Shaping a minibinder to a polymerase nucleotidyl transferase domain

A surface that mixes exposed leucine and phenylalanine with charged side chains and open backbone poses a chemical problem: a binder must cover the greasy parts while replacing the water it strips from the polar ones. The surface here belonged to a polymerase nucleotidyl transferase domain-containing protein from the Bacteroidota/Chlorobiota group, and the binder was a helical protein of 86 residues. All structures were modeled, and the effects on binding are estimates that have not been tested by experiment.

Target sequence: MIANIDQTRLEKICQKFGITELSLFGSAIRDDFSEASDIDILVNFEKESVPTLFRFEELRLELQELFGRDIDLLTKRSIEKSRNRYRRQKILGNHRVIYAA

Starting binder: NDLIVMRQLEDEEDDGGDPRTRRIMRRIRRNFRKFRKLMRRYRRARRALRTAGGARARRIKMRLASLKKSGESIDAKMMNLEAQLQ

This is the structural model for those sequences.
Amino acid sequence: MIANIDQTRLEKICQKFGITELSLFGSAIRDDFSEASDIDILVNFEKESVPTLFRFEELRLELQELFGRDIDLLTKRSIEKSRNRYRRQKILGNHRVIYAA
Amino acid sequence: NDLIVMRQLEDEEDDGGDPRTRRIMRRIRRNFRKFRKLMRRYRRARRALRTAGGARARRIKMRLASLKKSGESIDAKMMNLEAQLQ
């Protein structure tokens, strides 16, 4: 399980990009987390702050710098719209909020 | 703007829909591929900048600005295509 998140830097990033909620899921919140694992992040934006694809990549790169690890970044909206029922249930039922506006 | 959703759910796309919708989606997917290639170059330049100084750093910053403009252009094209699906 990941630990020791720099909350001050995380908050600044979330405010910069208009994020209302940012969560960890997948291996980052499980006992099998390793130094080789990517960090899976679920993000939700303010309605008027939904980014372009380029800005979304900029967010991913800033989070990558913060965590020192590769980031797999998904939006909550994408997961809610997925037709994959098991993926929806797994992710939405097993995530840890680390920032909320 | 559903472009992020469309990209993240690309593997779940239905083969259905009318010919016009399928054509627009193929154009969007082509531009997703162009965007991915561009982002790889952008990331490489970002990494190179971390250890660069002087004239080299200035050249890399100019390259990043150019790549950003290209990325914004591809974004705008995809947003226009997405709007045609309305």

The binder's first helix and the following loop ran along target L73 to R83, while its second and third helices gathered around target L53 and F54. Each mutant was compared with the parent sequence, meaning the best design up to that point. Edits always refer to binder residues.

The first mutant was N1Q+I4A. N1 had grazed target V50, while I4 sat against target P51, L53 and F56. The pair was predicted to diminish binding sharply. Neither new residue held a steady contact, and binder Q8 lost hydrogen bonds to target T75 and S78. Alanine was probably too small for the nonpolar patch, and its neighbors may have loosened as a result.

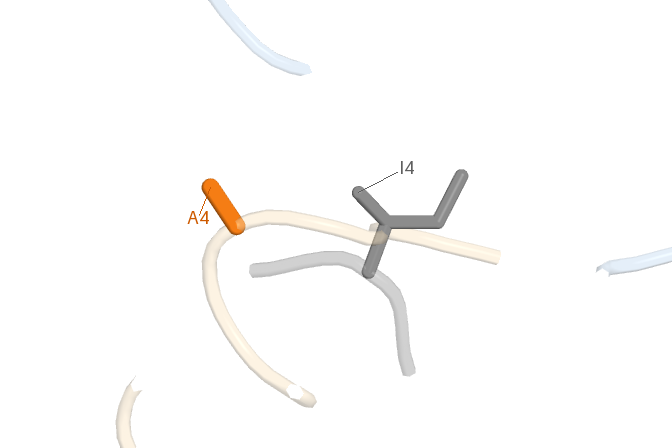
I4A with the old binder laid onto the new pose, in the close-up colors of gray for old side chains, orange for new ones and blue for any target residues. Dashes in these pictures mark polar contacts in a single prediction; the description keeps to bonds found in a majority of the models.

In V5I+F32L, the valine had rested against target R77, S78 and K81, and the phenylalanine against target L53. This mutant was predicted to be deleterious. I5 no longer met S78, and L32 only skimmed L53. Both edits preserved nonpolar character, so the cost probably lay in shape.

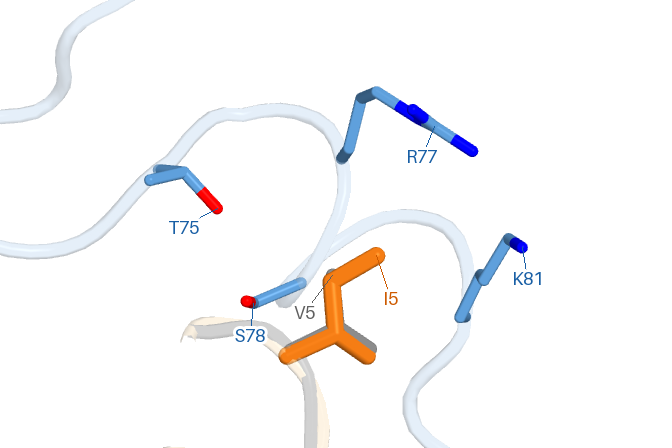
V5I beside target T75, R77, S78 and K81.

D2E+I4E+E12Q+E13R altered I4 along with D2, which formed a salt bridge to target R77, and the loop, where E12 hydrogen-bonded to target S82 and R83 and E13 brushed R83. The predicted loss of binding was large. The binder shifted, E2 only grazed target T52, and the other new residues found no steady partners. A carboxylate at position 4 would be poorly solvated against a nonpolar patch, though any of the edits could have contributed.

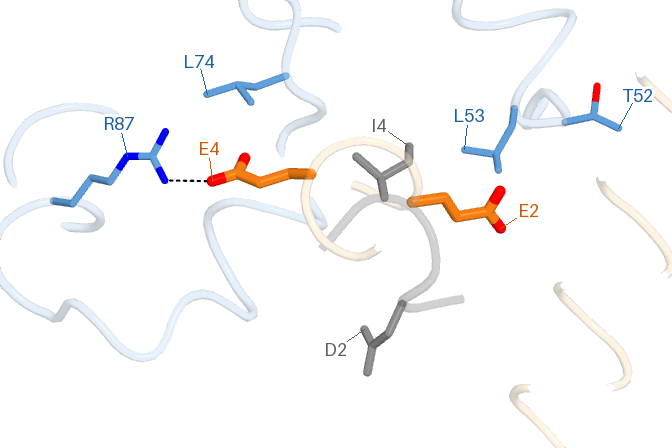
I4E and D2E with target T52, L53, L74 and R87, the old binder laid onto the new pose.

Next came Q8N+L9N+F32M+D75E. Q8 had hydrogen-bonded to target S78 and the backbone of L73 and T75, and L9 lay against target K81 and S82. F32 covered target L53, and D75 bonded to the backbone of target L53 and F54. The combination was predicted to be neutral, and the parent sequence stayed. N8, M32 and E75 preserved their predecessors' contacts, and N9 bonded to target R87 and the S78 backbone. Binder L3 and M78 slipped off L53, perhaps offsetting the polar gains.

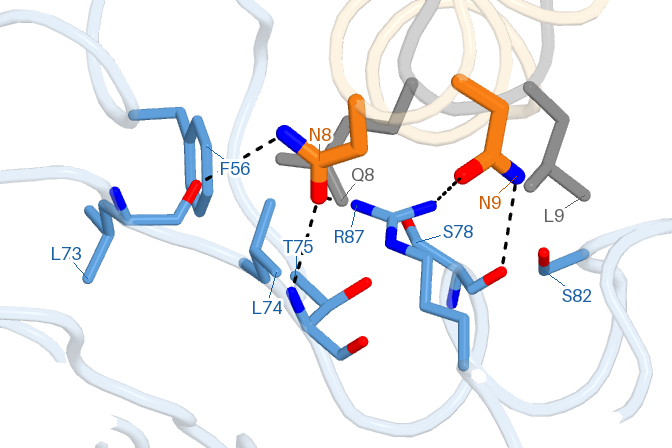
Q8N and L9N among target L73, L74, T75, S78, S82 and R87.

D2Y+E12N replaced the acids that engaged target R77 and the target's S82–R83 loop. It was predicted to be strongly deleterious. In a shifted pose, Y2 settled against target L53, N12 held nothing steadily, and binder I4 left target P51 and F56. The two acids may have kept the first helix in register by securing its ends.

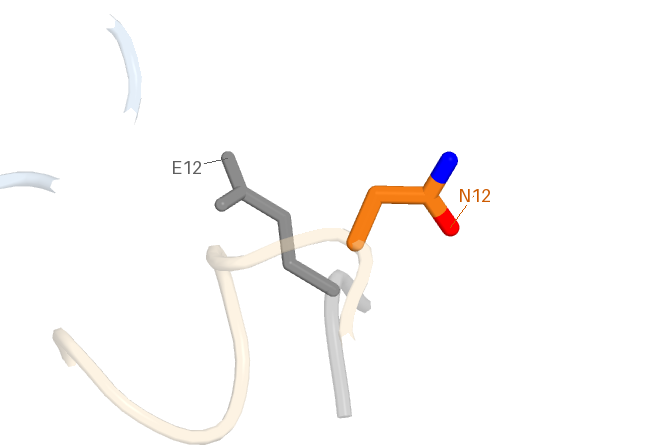
E12N, with the old binder laid onto the new pose.

With R7I+F35Q, the edits fell on an arginine that scarcely reached target L53 and a phenylalanine that covered both L53 and F54. Binding was predicted to diminish. I7 gained contact with L53, but Q35 kept only F54, and binder K68 came near the like-charged target R55. A polar amide was probably a poor substitute for a ring over these hydrophobic residues.

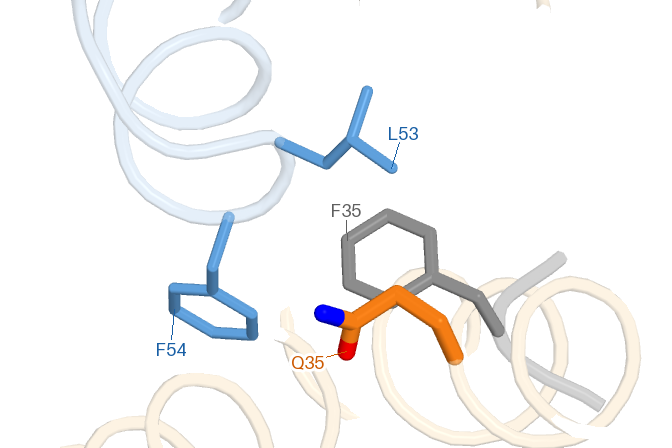
F35Q next to target L53 and F54.

I4F+R46L put a ring where isoleucine had met target P51, L53 and F56, and replaced an arginine at the fringe of target L61. The mutant was predicted to diminish binding greatly. It yielded no reliable model of the complex, so crowding at position 4 is only a plausible guess.

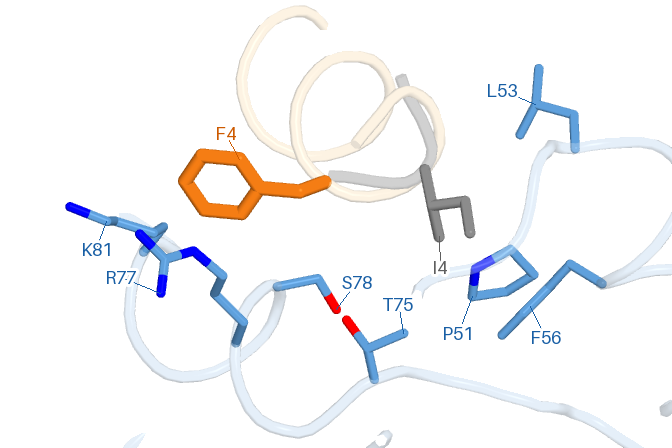
I4F with target P51, L53, F56, T75, R77, S78 and K81.

E13Q+F35L+Y42H+D75K touched the loop near target R83, the rings that covered target L53, F54 and L61, and the aspartate bonded to the L53–F54 backbone. It was predicted to be highly deleterious, and its placement on the target was uncertain. Backbone NH groups at the start of a helix, as here, welcome a carboxylate, and lysine cannot accept their hydrogen bonds. Shrinking the rings may have added to the damage.

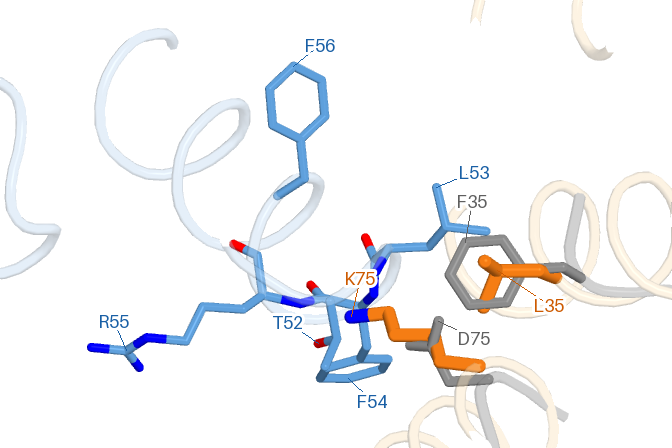
D75K and F35L near target T52 through F56, the mutant laid onto the earlier pose.

In L9Q+R46N, amides replaced the leucine against target K81 and S82 and the arginine that grazed target L61. The prediction was a steep drop in binding. Q9 bonded to the backbone of S78 and K81 but left S82, and the backbone of binder E12 lost its bond to target R83. N46 stayed marginal. Since asparagine had been tolerated at position 9, glutamine's extra length may have disturbed the loop.

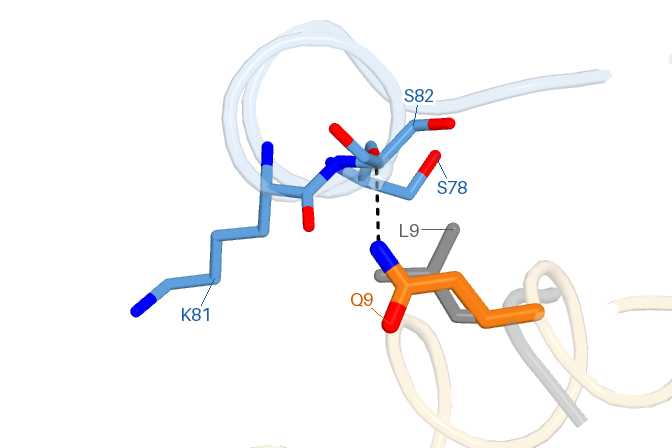
L9Q beside target S78, K81 and S82.

L9Y+L67I+D75N+M78Q changed the same leucine along with a cluster on the third helix: L67 at the edge of target F54, D75 at the L53–F54 backbone, and M78 against target L53. These edits were predicted to be severely deleterious, and no dependable pose emerged. Asparagine has aspartate's shape without its charge, which hints that charge mattered at position 75, but the other edits confound that reading.

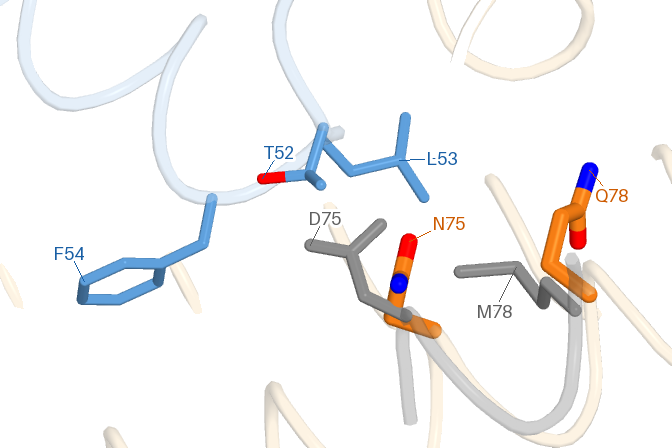
D75N and M78Q near target T52, L53 and F54.

R43Y+R46E removed two positive charges from the second helix. R43 had paired with target E57 while lying near R60 and against L61, and R46 had brushed L61. Binding was predicted to diminish markedly. Y43 reached target L61, E62 and E65, and binder R36 took over the salt bridge to E57, but E46 sat near target E58 and binder Y42 lost L61. Adding an acid to this glutamate-rich face probably brought repulsion.

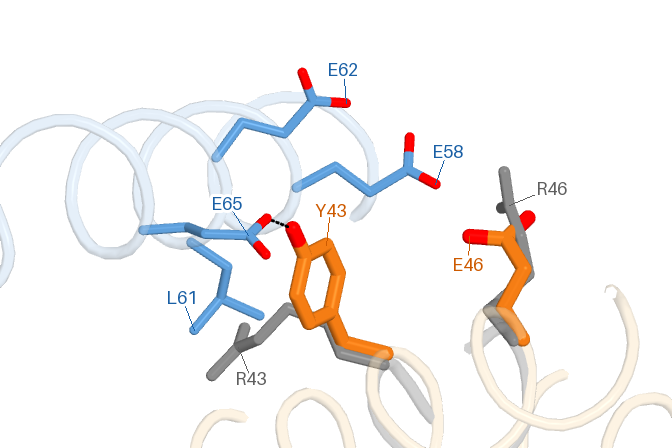
R43Y and R46E with target E58, L61, E62 and E65, the old binder laid onto the new pose.

L3E+I4L+V5A+E12P rewrote the nonpolar run that touched target P51, L53, F56, R77, S78 and K81, together with the glutamate at target S82 and R83. It was predicted to be very deleterious. The pose moved, none of the new residues made lasting contact, and binder D2 lost target R77. The first helix seems to have shed too many supports to single out one.

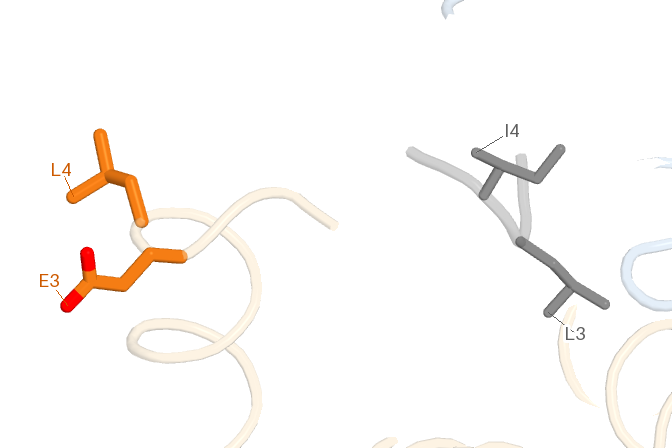
I4L and L3E, with the old binder laid onto the new pose.

V5E+Q8S+R43Q+D75Y replaced the valine against target R77, S78 and K81, the glutamine bonded to the target's L73–T75 strand, the partner of target E57, and the aspartate at target L53 and F54. A large loss of binding was predicted, with no trustworthy arrangement of the chains. Serine was probably too short to bridge the strand, and tyrosine could hardly mimic a carboxylate.

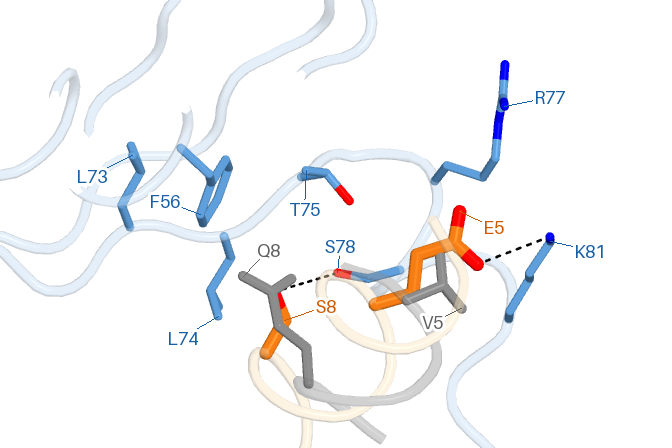
Q8S and V5E with target F56, L73, L74, T75, R77, S78 and K81.

I4F+D75F placed rings on either side of target L53, where I4 had made nonpolar contact and D75 had bonded to the backbone. This was predicted to diminish binding drastically, and the model did not settle on a credible complex. Phenylalanine at position 75 would leave those backbone groups without a partner, however greasy their surroundings.

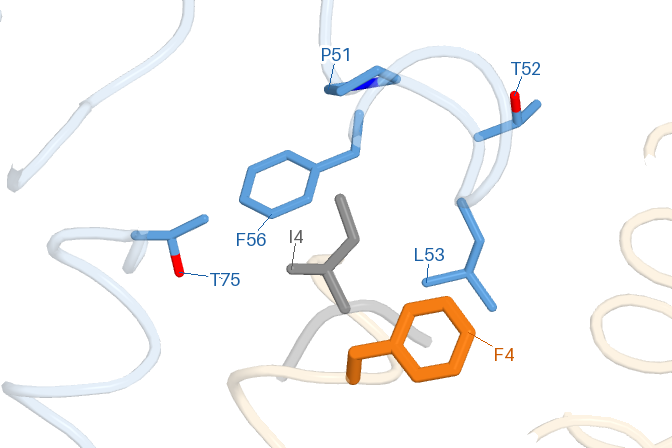
I4F near target P51, T52, L53, F56 and T75, the mutant laid onto the earlier pose.

Q8E+L9Q altered the amide bonded to target L73, T75 and S78 and the leucine beside target K81 and S82. The pair was predicted to be strongly deleterious. E8 still lay against target L74 and S78 but lost its hydrogen bonds, likely because a carboxylate cannot donate them as an amide does. Q9 bonded to the K81 backbone, and binder E12 again lost its backbone bond to target R83.

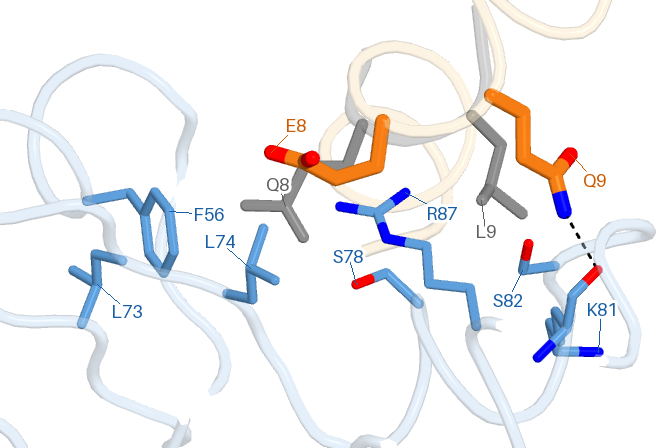
Q8E and L9Q among target F56, L73, L74, S78, K81, S82 and R87.

R7A+L9N+F32M+R46H changed the arginines at the margins of target L53 and L61, the leucine at target K81 and S82, and the ring on L53. It was predicted to boost binding and became the parent sequence. N9 bonded to the target S78 backbone while staying against S82, M32 kept L53, and H46 made fuller contact with L61. A7 remained peripheral. Because L9N and F32M had also appeared in the neutral mutant, the arginine replacements may have made the difference, though neither was tested alone.

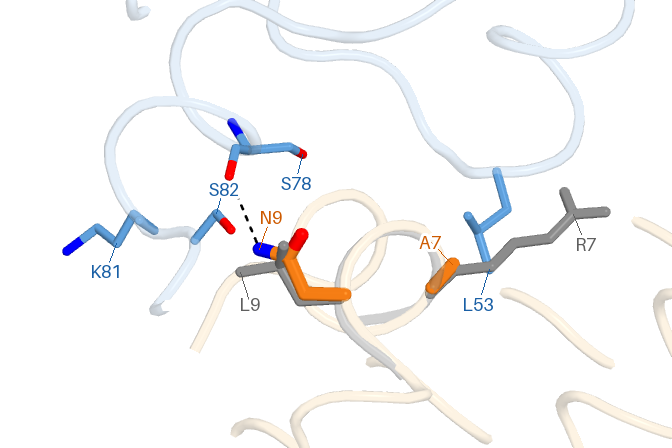
L9N and R7A with target L53, S78, K81 and S82.

On this background, I4S+H46M replaced the isoleucine at target P51, L53 and F56 and the histidine against target L61. Binding was predicted to diminish substantially. S4 only skimmed the surface, M46 had no steady partner, and binder Q8 lost its bond to the target L73 backbone. As with alanine, a small residue at position 4 apparently left the first helix poorly seated.

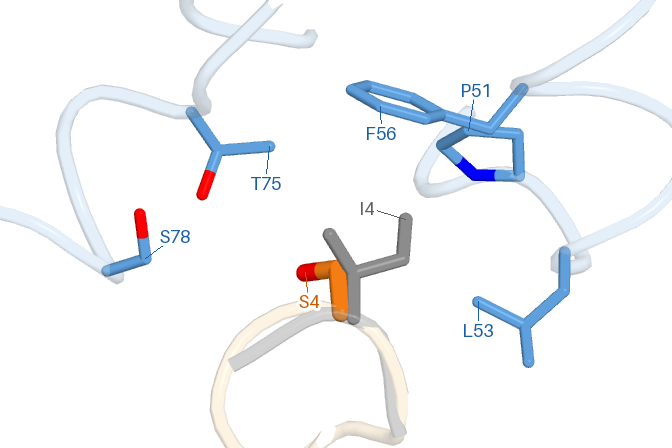
I4S beside target P51, L53, F56, T75 and S78.

In A7F+Q8N+F35V+R43K, the old residues had respectively grazed target L53, bonded to the target's L73–T75 strand, covered target L53 and F54, and paired with target E57. The mutant was predicted to be deleterious. F7 reached target L53 and F56, but N8 lost the L73 bond, V35 hardly met its partners, and K43 gave up E57 while remaining near target R60. The added ring seemingly could not repay those losses.

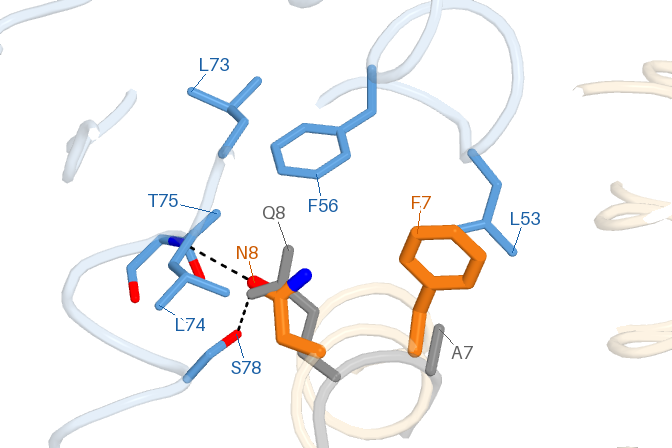
Q8N and A7F with target L53, F56, L73, L74, T75 and S78.

M39I+D75E changed the methionine against target F54 and E57 and the aspartate bonded to target T52 and the L53–F54 backbone. It was predicted to be beneficial and was carried forward. I39 kept the same partners, and E75 retained the backbone bonds though not the bond to T52. Farther away, binder N9 bonded to target R87 and binder D14 paired with target R83, while binder M78 and M79 lost contact. The local contacts do not clearly explain the gain.

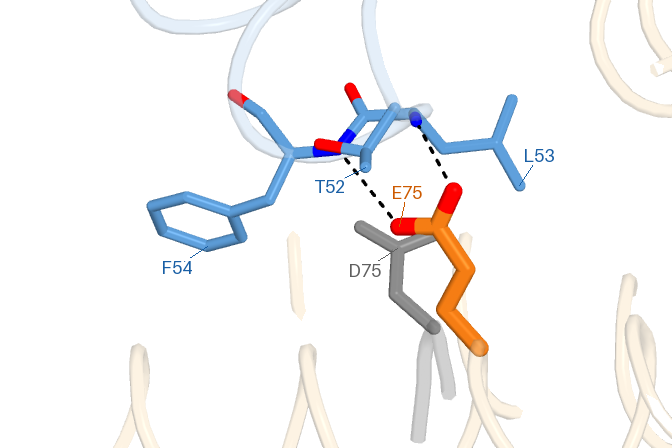
D75E next to target T52, L53 and F54.

That mutant was the best design overall, carrying R7A+L9N+F32M+M39I+R46H+D75E. It was predicted to bind better than the starting sequence, with a confidently modeled interface.

Final binder: NDLIVMAQNEDEEDDGGDPRTRRIMRRIRRNMRKFRKLIRRYRRAHRALRTAGGARARRIKMRLASLKKSGESIEAKMMNLEAQLQ

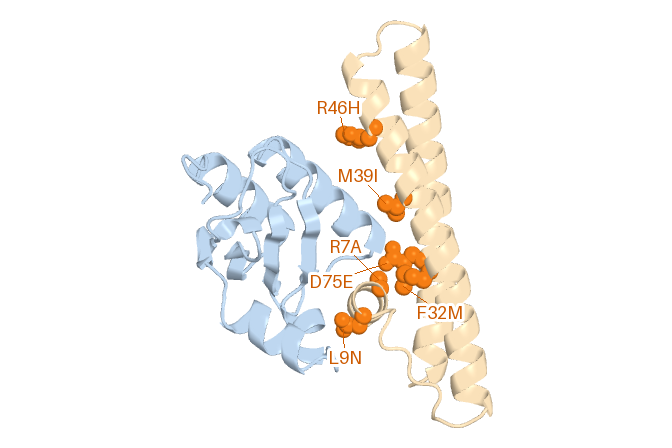
The final complex, with the target in pale blue, the binder in pale orange and side chains that differ from the start as orange spheres.

Although edits always came in groups, the predictions favored a consistent chemistry. Around target P51, L53, F54 and F56, they favored well-fitted nonpolar side chains on the binder: isoleucine at 4, methionine or phenylalanine at 32, phenylalanine at 35, and isoleucine or methionine at 39. Exposed target backbone called for polar partners, namely an amide at binder position 8, preferably glutamine, the shorter asparagine at 9, and a carboxylate at 75. Binder D2, E12 and D14 suited the stretch bearing target R77 and R83, while binder Y42, R43 and H46 suited the helix bearing target E57 and L61. The models argued against any of the tested replacements for binder I4 or E12, against shrinking F35 or lengthening position 9 to glutamine, and against losing the acid at 75 or adding one at 8 or 46.